The target was a sporulation protein from Lachnotalea sp. AF33-28, possibly a single domain of it.

Target sequence: MIKGGAALFDAVQIYMNGNQSLYIENYKGLIHYTDQLIRIQAKKYKISVVGQELNIAAYTNEEMQITGFITDIRFEY

Starting antibody Fv, with heavy (HC) and light (LC) chains each numbered sequentially: VH: QVQLKESGPGILQPSQTLSLTCSFSGFPVPPGLMQMSWIRQPSGKGLEWLAHINFKDEKYYNPSLKSRLKISKDTSNNQVFLKITSVDTADTATYYCVQDTKPYWGQGTSVTVSS VL: DIVLTQSPGSLAVSLGQRATISCRASESVDDMGIDLLHWYQQKPGQPPKLLIYRASVRRSGIPDRFSGSGSRTDFTLTINPVEADDVATYYCQQDLGNIYTFGAGTKLEIK

Computed backbone of the complex, before any changes:
Amino acid sequence: MIKGGAALFDAVQIYMNGNQSLYIENYKGLIHYTDQLIRIQAKKYKISVVGQELNIAAYTNEEMQITGFITDIRFEY
Amino acid sequence: QVQLKESGPGILQPSQTLSLTCSFSGFPVPPGLMQMSWIRQPSGKGLEWLAHINFKDEKYYNPSLKSRLKISKDTSNNQVFLKITSVDTADTATYYCVQDTKPYWGQGTSVTVSS
Amino acid sequence: DIVLTQSPGSLAVSLGQRATISCRASESVDDMGIDLLHWYQQKPGQPPKLLIYRASVRRSGIPDRFSGSGSRTDFTLTINPVEADDVATYYCQQDLGNIYTFGAGTKLEIK
């Protein structure tokens, strides 16, 4: 087993189209949802998406699309 | 178009259970991510948060009132509910439902607990 | 539980002057570098309207004579200059940990 392989299965993948669309894969849960702040739980850290007019446009248990005007993405342990 | 509407009994007697319904529609949020709060305001007084139910059906209550409060939701019918047991005159207020994202506030429903 | 203490309870300000409203939290409302402290305006017969979020960011459509400042436990709403349309009650509110609390409110009147 490659040690990096297990970390890759647990990592959140983030894809952005400019600052207006953010696509997240492999997240664990939603913590907070307002149109100014969306927080997401990853396995070992939390992700804060900060902005204006934020909206969760689509989601599944493992994938989420956030739209709006994104100003900050923060990672917290 | 976003709509929130509270409904309740209007008037009830002390010791009864207050049951409130919030009906909602037109939100851009997927139904499985709907979250709601209940907030009340006695006439001429401040805002008091009562309860919150989040998108994972986790429930949070005002600690001073927790033993009397029960929040629930029915996402298939676009409704959120609040029950307050053993009411007295201090529970007389306007009750608001609030969708927390923007937030969106309902217009409120008046409840009077009369002796 | 976090308690929010607003001061003053009421104030009267001449048109064109500055109004300053304080909100103090019993514990820091900072979460991951973001102050979860918000300001609402409420006019009689209406539900509250969000003015300022995250301590200092104006909601879209709110005039720039409204401003918020402070961090962690000590926050201020400033209205400068005060206009007749600003007669209302102002509330601070926090939502740390999915527990919401409001200050007791500050009633603003024109002298």

Every structure and binding effect described here was computed, and none was measured.

The first step was HC D100T, in CDR-H3, where the aspartate only grazed the target's T34. It came out ahead in the prediction and became the working design. The threonine brushed the target's Y33 and T34, too lightly to explain the gain.

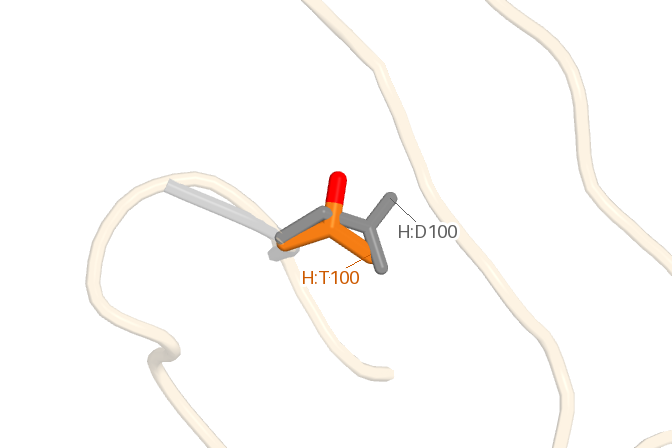
HC D100T, with no target residue near enough to draw; close-ups show old side chains in gray, new ones in orange and target residues in blue. Dashes in these pictures mark polar contacts in a single prediction; the text follows the consensus of the predictions, so the two can differ.

LC M32D replaced a CDR-L1 methionine lying against the target's R39, K46 and E76. The predicted effect was negative, so methionine stayed. The aspartate formed a salt bridge with K46 but also sat against the acidic E76, and neighboring LC residues lost hold of the target's R74. Those costs may have outweighed the new charge pair.

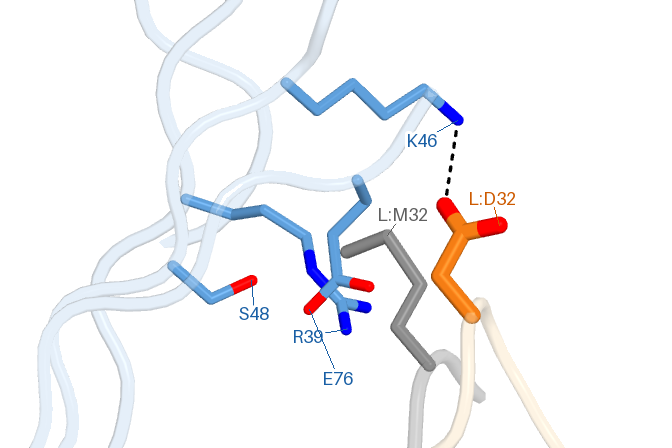
LC M32D with target R39, K46, S48 and E76.

Next came HC T101Q. This CDR-H3 threonine rested on the target's Y33 and shared a backbone hydrogen bond with D35. The variant was predicted to bind much more weakly and was dropped. Glutamine kept both interactions and added T34, while HC P30 slipped off the target's I56 and A58. Perhaps the longer side chain shifted the heavy chain's seating.

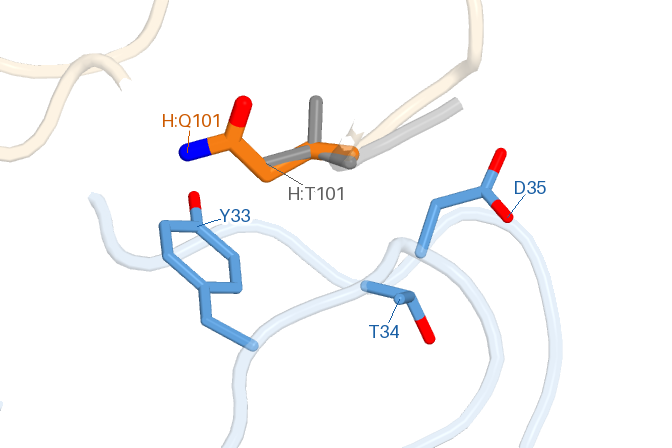
HC T101Q with target Y33, T34 and D35.

In CDR-L2, LC R59I replaced an arginine that formed a salt bridge with the target's D35. It was expected to hurt badly, and arginine was retained. Isoleucine found no lasting contact, suggesting that this exposed acid needed a long, positively charged partner.

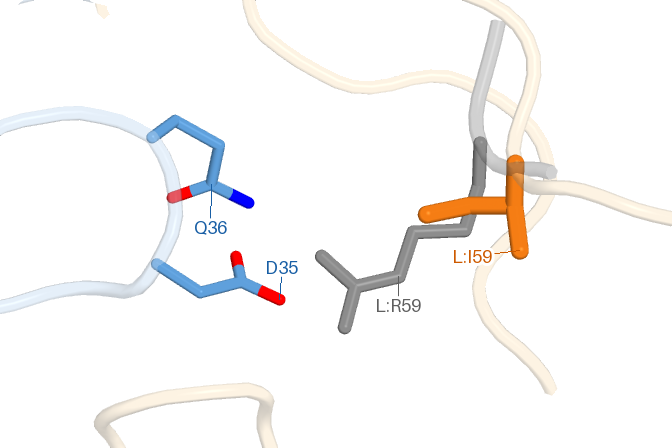
LC R59I with target D35 and Q36.

The next step combined HC P28K + HC K102N + LC I34Y. The proline had skimmed the target's N55 and I56, the lysine had skimmed D35 and Q36, and the isoleucine had leaned on L37 and R74. The combination was predicted to bind more tightly and was carried forward. HC K28 remained peripheral, HC N102 hydrogen-bonded to D35, and LC Y34 covered L37, V50 and R74, hydrogen-bonding to the last. Tyrosine's ring and hydroxyl plausibly suited this mixed greasy and polar patch, though no single change could be credited.

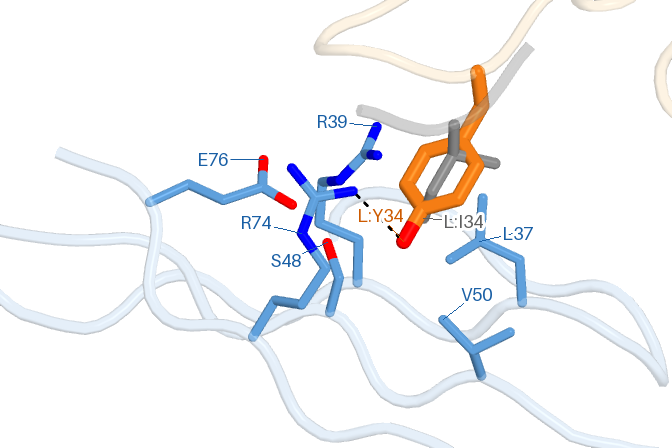
LC I34Y with target L37, R39, S48, V50, R74 and E76.

LC M32D was then tried in this new setting, with the methionine still against the target's R39, K46 and E76. It came out far behind in the prediction and was discarded. The complex could not be modelled reliably, leaving no contacts to explain why.

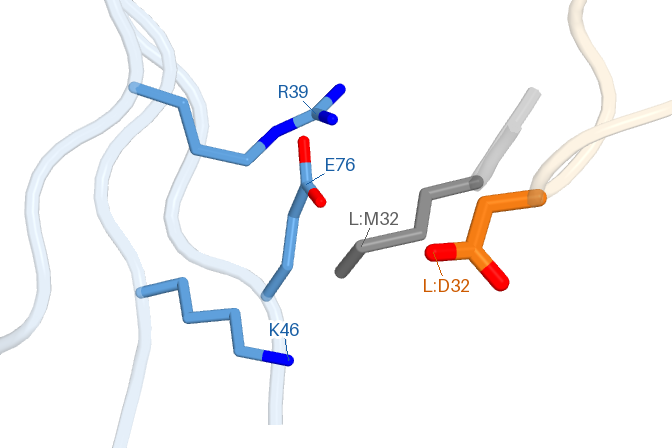
LC M32D laid onto the earlier design's pose, with target R39, K46 and E76.

HC L33S + HC F55W + LC Y53Q followed. The CDR-H1 leucine touched the target's L30, Y33, I56 and Y59, the CDR-H2 phenylalanine lay along L30 through Y33, and the framework tyrosine met Q36. The predicted effect was strongly negative, and none was kept. No trustworthy pose emerged. Serine may have left a hydrophobic gap, or tryptophan may have crowded the strand, but the effects could not be separated.

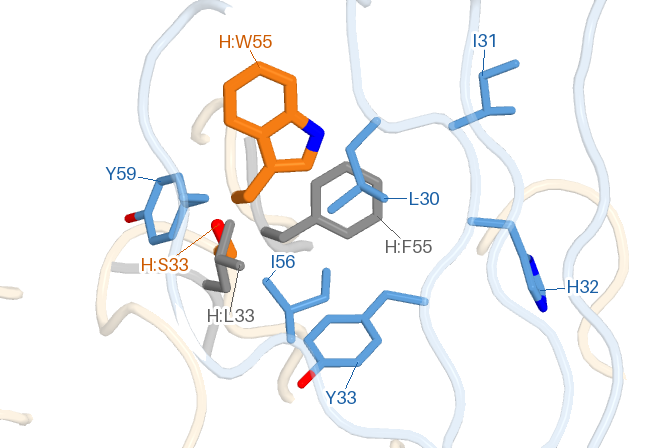
HC F55W and HC L33S laid onto the earlier design's pose, with target L30 through Y33, I56 and Y59.

HC F55Y added just a hydroxyl to that same ring along the target's L30 through Y33. This was expected to hurt, so phenylalanine remained. Tyrosine hydrogen-bonded to the backbone of L30 and I31 but no longer lay against H32 and Y33. Broad ring contact apparently mattered more than the added bonding.

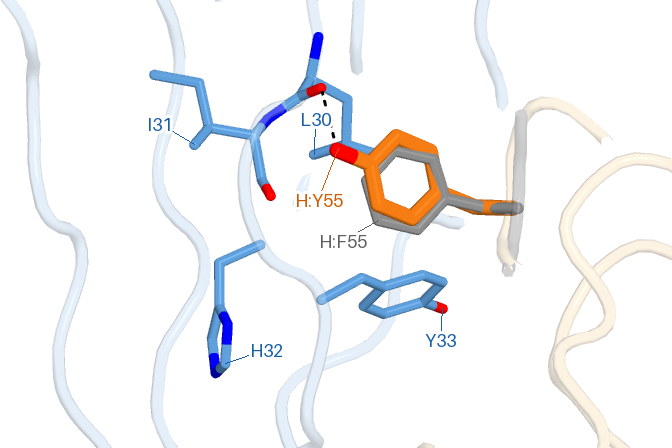
HC F55Y with target L30, I31, H32 and Y33.

LC L36F changed a CDR-L1 leucine that had no persistent contact with the target. The predicted effect was positive, and it joined the working design. The ring reached the target's H32 and L37, probably filling space that leucine left open. LC R54 also engaged the target's Q36, although LC M32 drew away from R39 and K46.

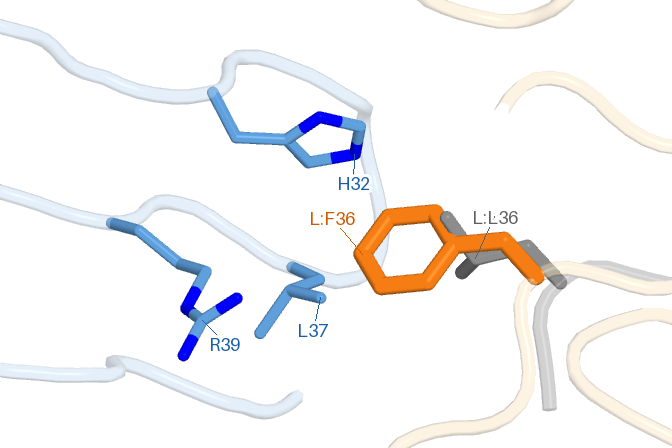
LC L36F with target H32, L37 and R39.

Back in CDR-H1, HC P30T replaced a proline resting on the target's I56 and Y59. The prediction was essentially unchanged, and proline stayed. Threonine only grazed those residues, hinting that close packing here contributed little.

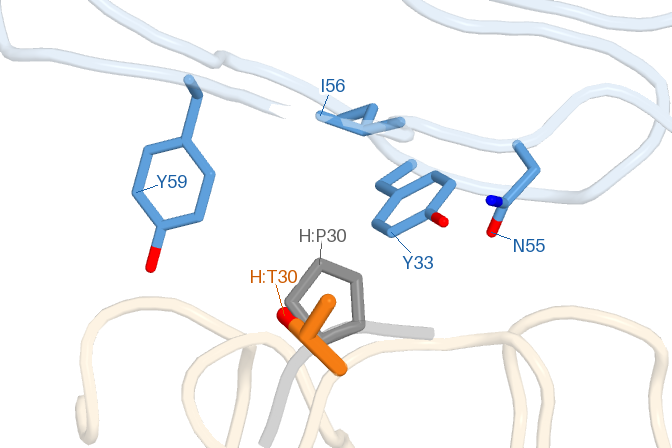
HC P30T with target Y33, N55, I56 and Y59.

Then came HC T101Q + LC Y34W + LC R54N. The threonine contacted the target's Y33 through D35, the tyrosine spanned L37, S48, V50 and R74, and the CDR-L2 arginine hydrogen-bonded to Q36. This variant was predicted to bind far more weakly and was set aside. It gave no dependable pose. HC T101Q had already been costly alone, so the LC changes could not be judged individually.

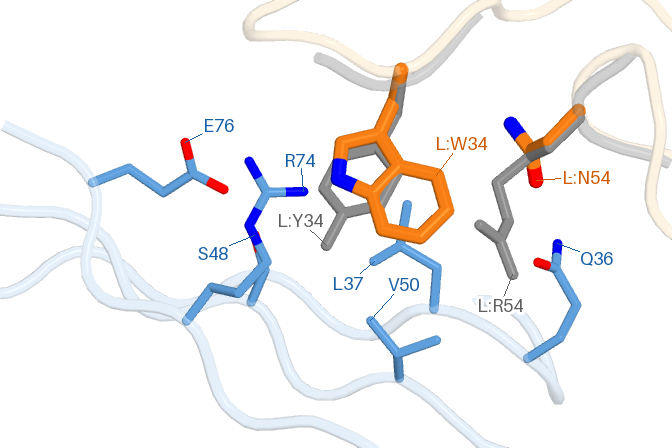
LC Y34W and LC R54N laid onto the earlier design's pose, with target Q36, L37, S48, V50, R74 and E76.

LC M32Y + LC Y34L + LC F36L reworked CDR-L1. The methionine touched the target's E76, the tyrosine covered the patch around V50, and the phenylalanine met H32 and L37. The set came out behind in the prediction and was not adopted. LC Y32 hydrogen-bonded to the target's K46 and, through its backbone, R74. However, LC L34 no longer reached S48 or V50, and LC L36 lost contact. Giving up the rings at 34 and 36 likely outweighed the gains.

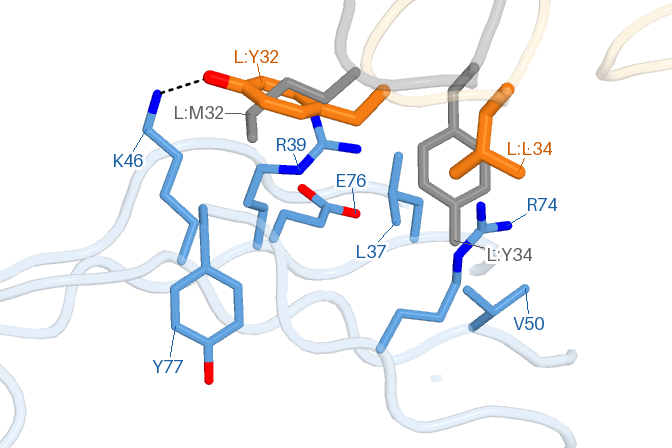
LC Y34L and LC M32Y with target L37, R39, K46, V50, R74, E76 and Y77.

LC R54L, on its own, replaced the arginine that lay against the target's Q36 and hydrogen-bonded to it. It was expected to hurt substantially and was rejected. No reliable pose was found, but leucine's shorter reach and inability to hydrogen-bond through its side chain were plausible causes.

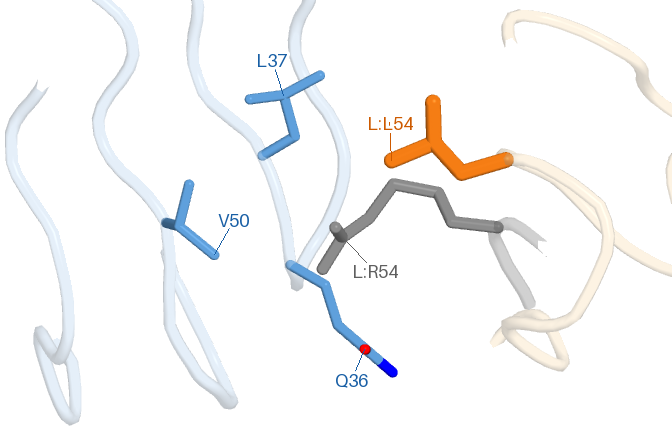
LC R54L with target Q36, L37 and V50.

In HC K28T + HC N102H + LC D31K, the original lysine grazed the target's N55, the asparagine hydrogen-bonded to D35, and the aspartate formed a salt bridge with R39. Binding was predicted to weaken, so the working design stood. HC T28 gained a hydrogen bond to N55, but HC H102 merely rested against D35, and LC K31 scarcely reached R39. Reversing the charge opposite an arginine was a likely contributor.

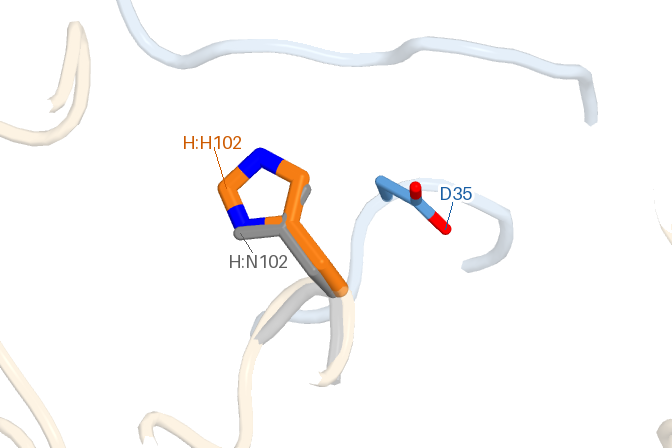
HC N102H with target D35.

The following step was HC M36F + HC K56N + LC M32D. The HC methionine had no steady target contact, the lysine brushed the target's L30, and the LC methionine touched E76. Together they came out ahead in the prediction and became the working design. Neither new HC residue held a contact. LC D32 formed salt bridges with both R39 and K46 despite the nearby negative charge of E76, which now hydrogen-bonded to LC Y34. Since this aspartate had hurt twice before, LC F36 or the HC changes may have positioned it better, or the HC changes may have supplied the gain themselves.

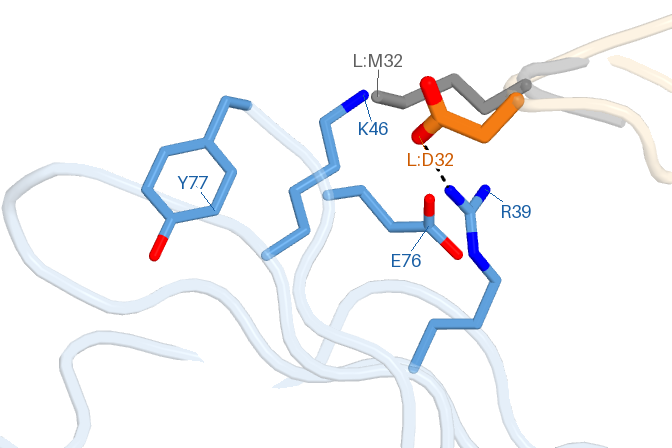
LC M32D with target R39, K46, E76 and Y77.

HC L33P + LC D32G + LC Y34N altered the leucine against the target's L30, Y33, I56 and Y59, the aspartate bridging R39 and K46, and the tyrosine over L37, S48 and V50. The predicted effect was negative, and the changes were dropped. Proline kept leucine's contacts, but HC V29 and HC P30 lost theirs. Glycine gave up the salt bridges, while asparagine hydrogen-bonded to the target's S48 and R74 but left V50. Any of these losses could have contributed.

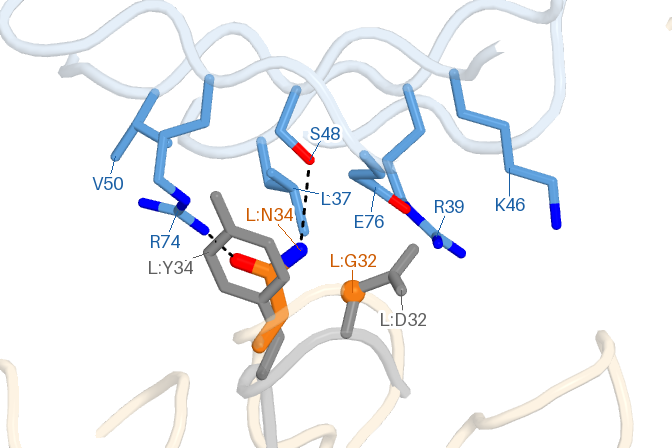
LC Y34N and LC D32G with target L37, R39, K46, S48, V50, R74 and E76.

LC F36M exchanged the ring against the target's H32 and L37 for a flexible chain. Much weaker binding was predicted, so phenylalanine was kept. The variant had no convincing pose. Together with leucine's poorer showing, this suggested a need for a flat, rigid side chain.

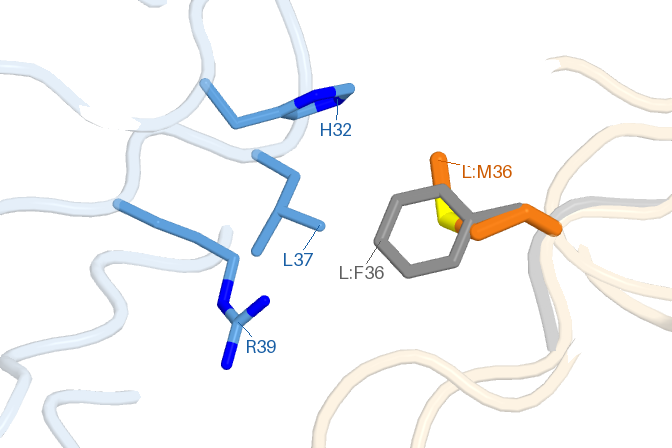
LC F36M laid onto the earlier design's pose, with target H32, L37 and R39.

The best design carried HC P28K + M36F + K56N + D100T + K102N and LC M32D + I34Y + L36F. It came out far ahead of the start in the prediction, with a confidently modelled interface.

Final sequence: VH: QVQLKESGPGILQPSQTLSLTCSFSGFKVPPGLMQFSWIRQPSGKGLEWLAHINFNDEKYYNPSLKSRLKISKDTSNNQVFLKITSVDTADTATYYCVQTTNPYWGQGTSVTVSS VL: DIVLTQSPGSLAVSLGQRATISCRASESVDDDGYDFLHWYQQKPGQPPKLLIYRASVRRSGIPDRFSGSGSRTDFTLTINPVEADDVATYYCQQDLGNIYTFGAGTKLEIK

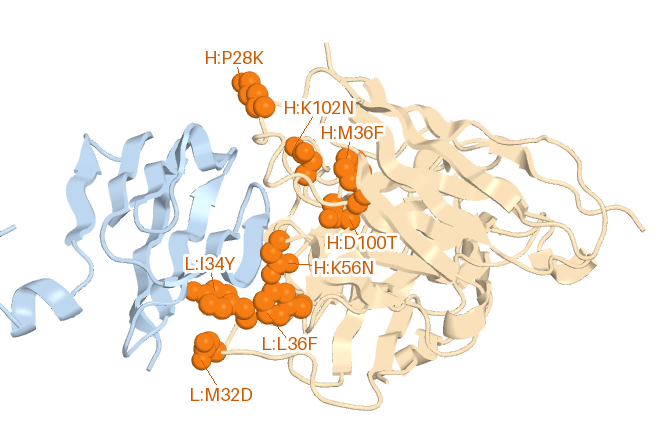
The final complex, with the target in pale blue, the binder in pale orange and side chains differing from the start as orange spheres.

The predictions favored nonpolar cover for the target's L30 through Y33 and L37. That meant phenylalanine at HC 55 and LC 36, with HC L33 extending toward the target's I56 and Y59. Less certainly, they favored tyrosine at LC 34 over the target's V50.

Around the target's D35 and Q36, they favored arginines at LC 59 and LC 54 and a compact threonine at HC 101, with HC N102 adding a hydrogen bond. Opposite the target's R39 and K46, the best design placed aspartates at LC 31 and LC 32, though the latter appeared in an improvement only alongside other changes.

The changes to avoid, by these predictions, were hydrophobic replacements for either arginine, glutamine at HC 101, a hydroxyl on the HC 55 ring, loss of the LC 36 ring and, probably, positive charge at LC 31.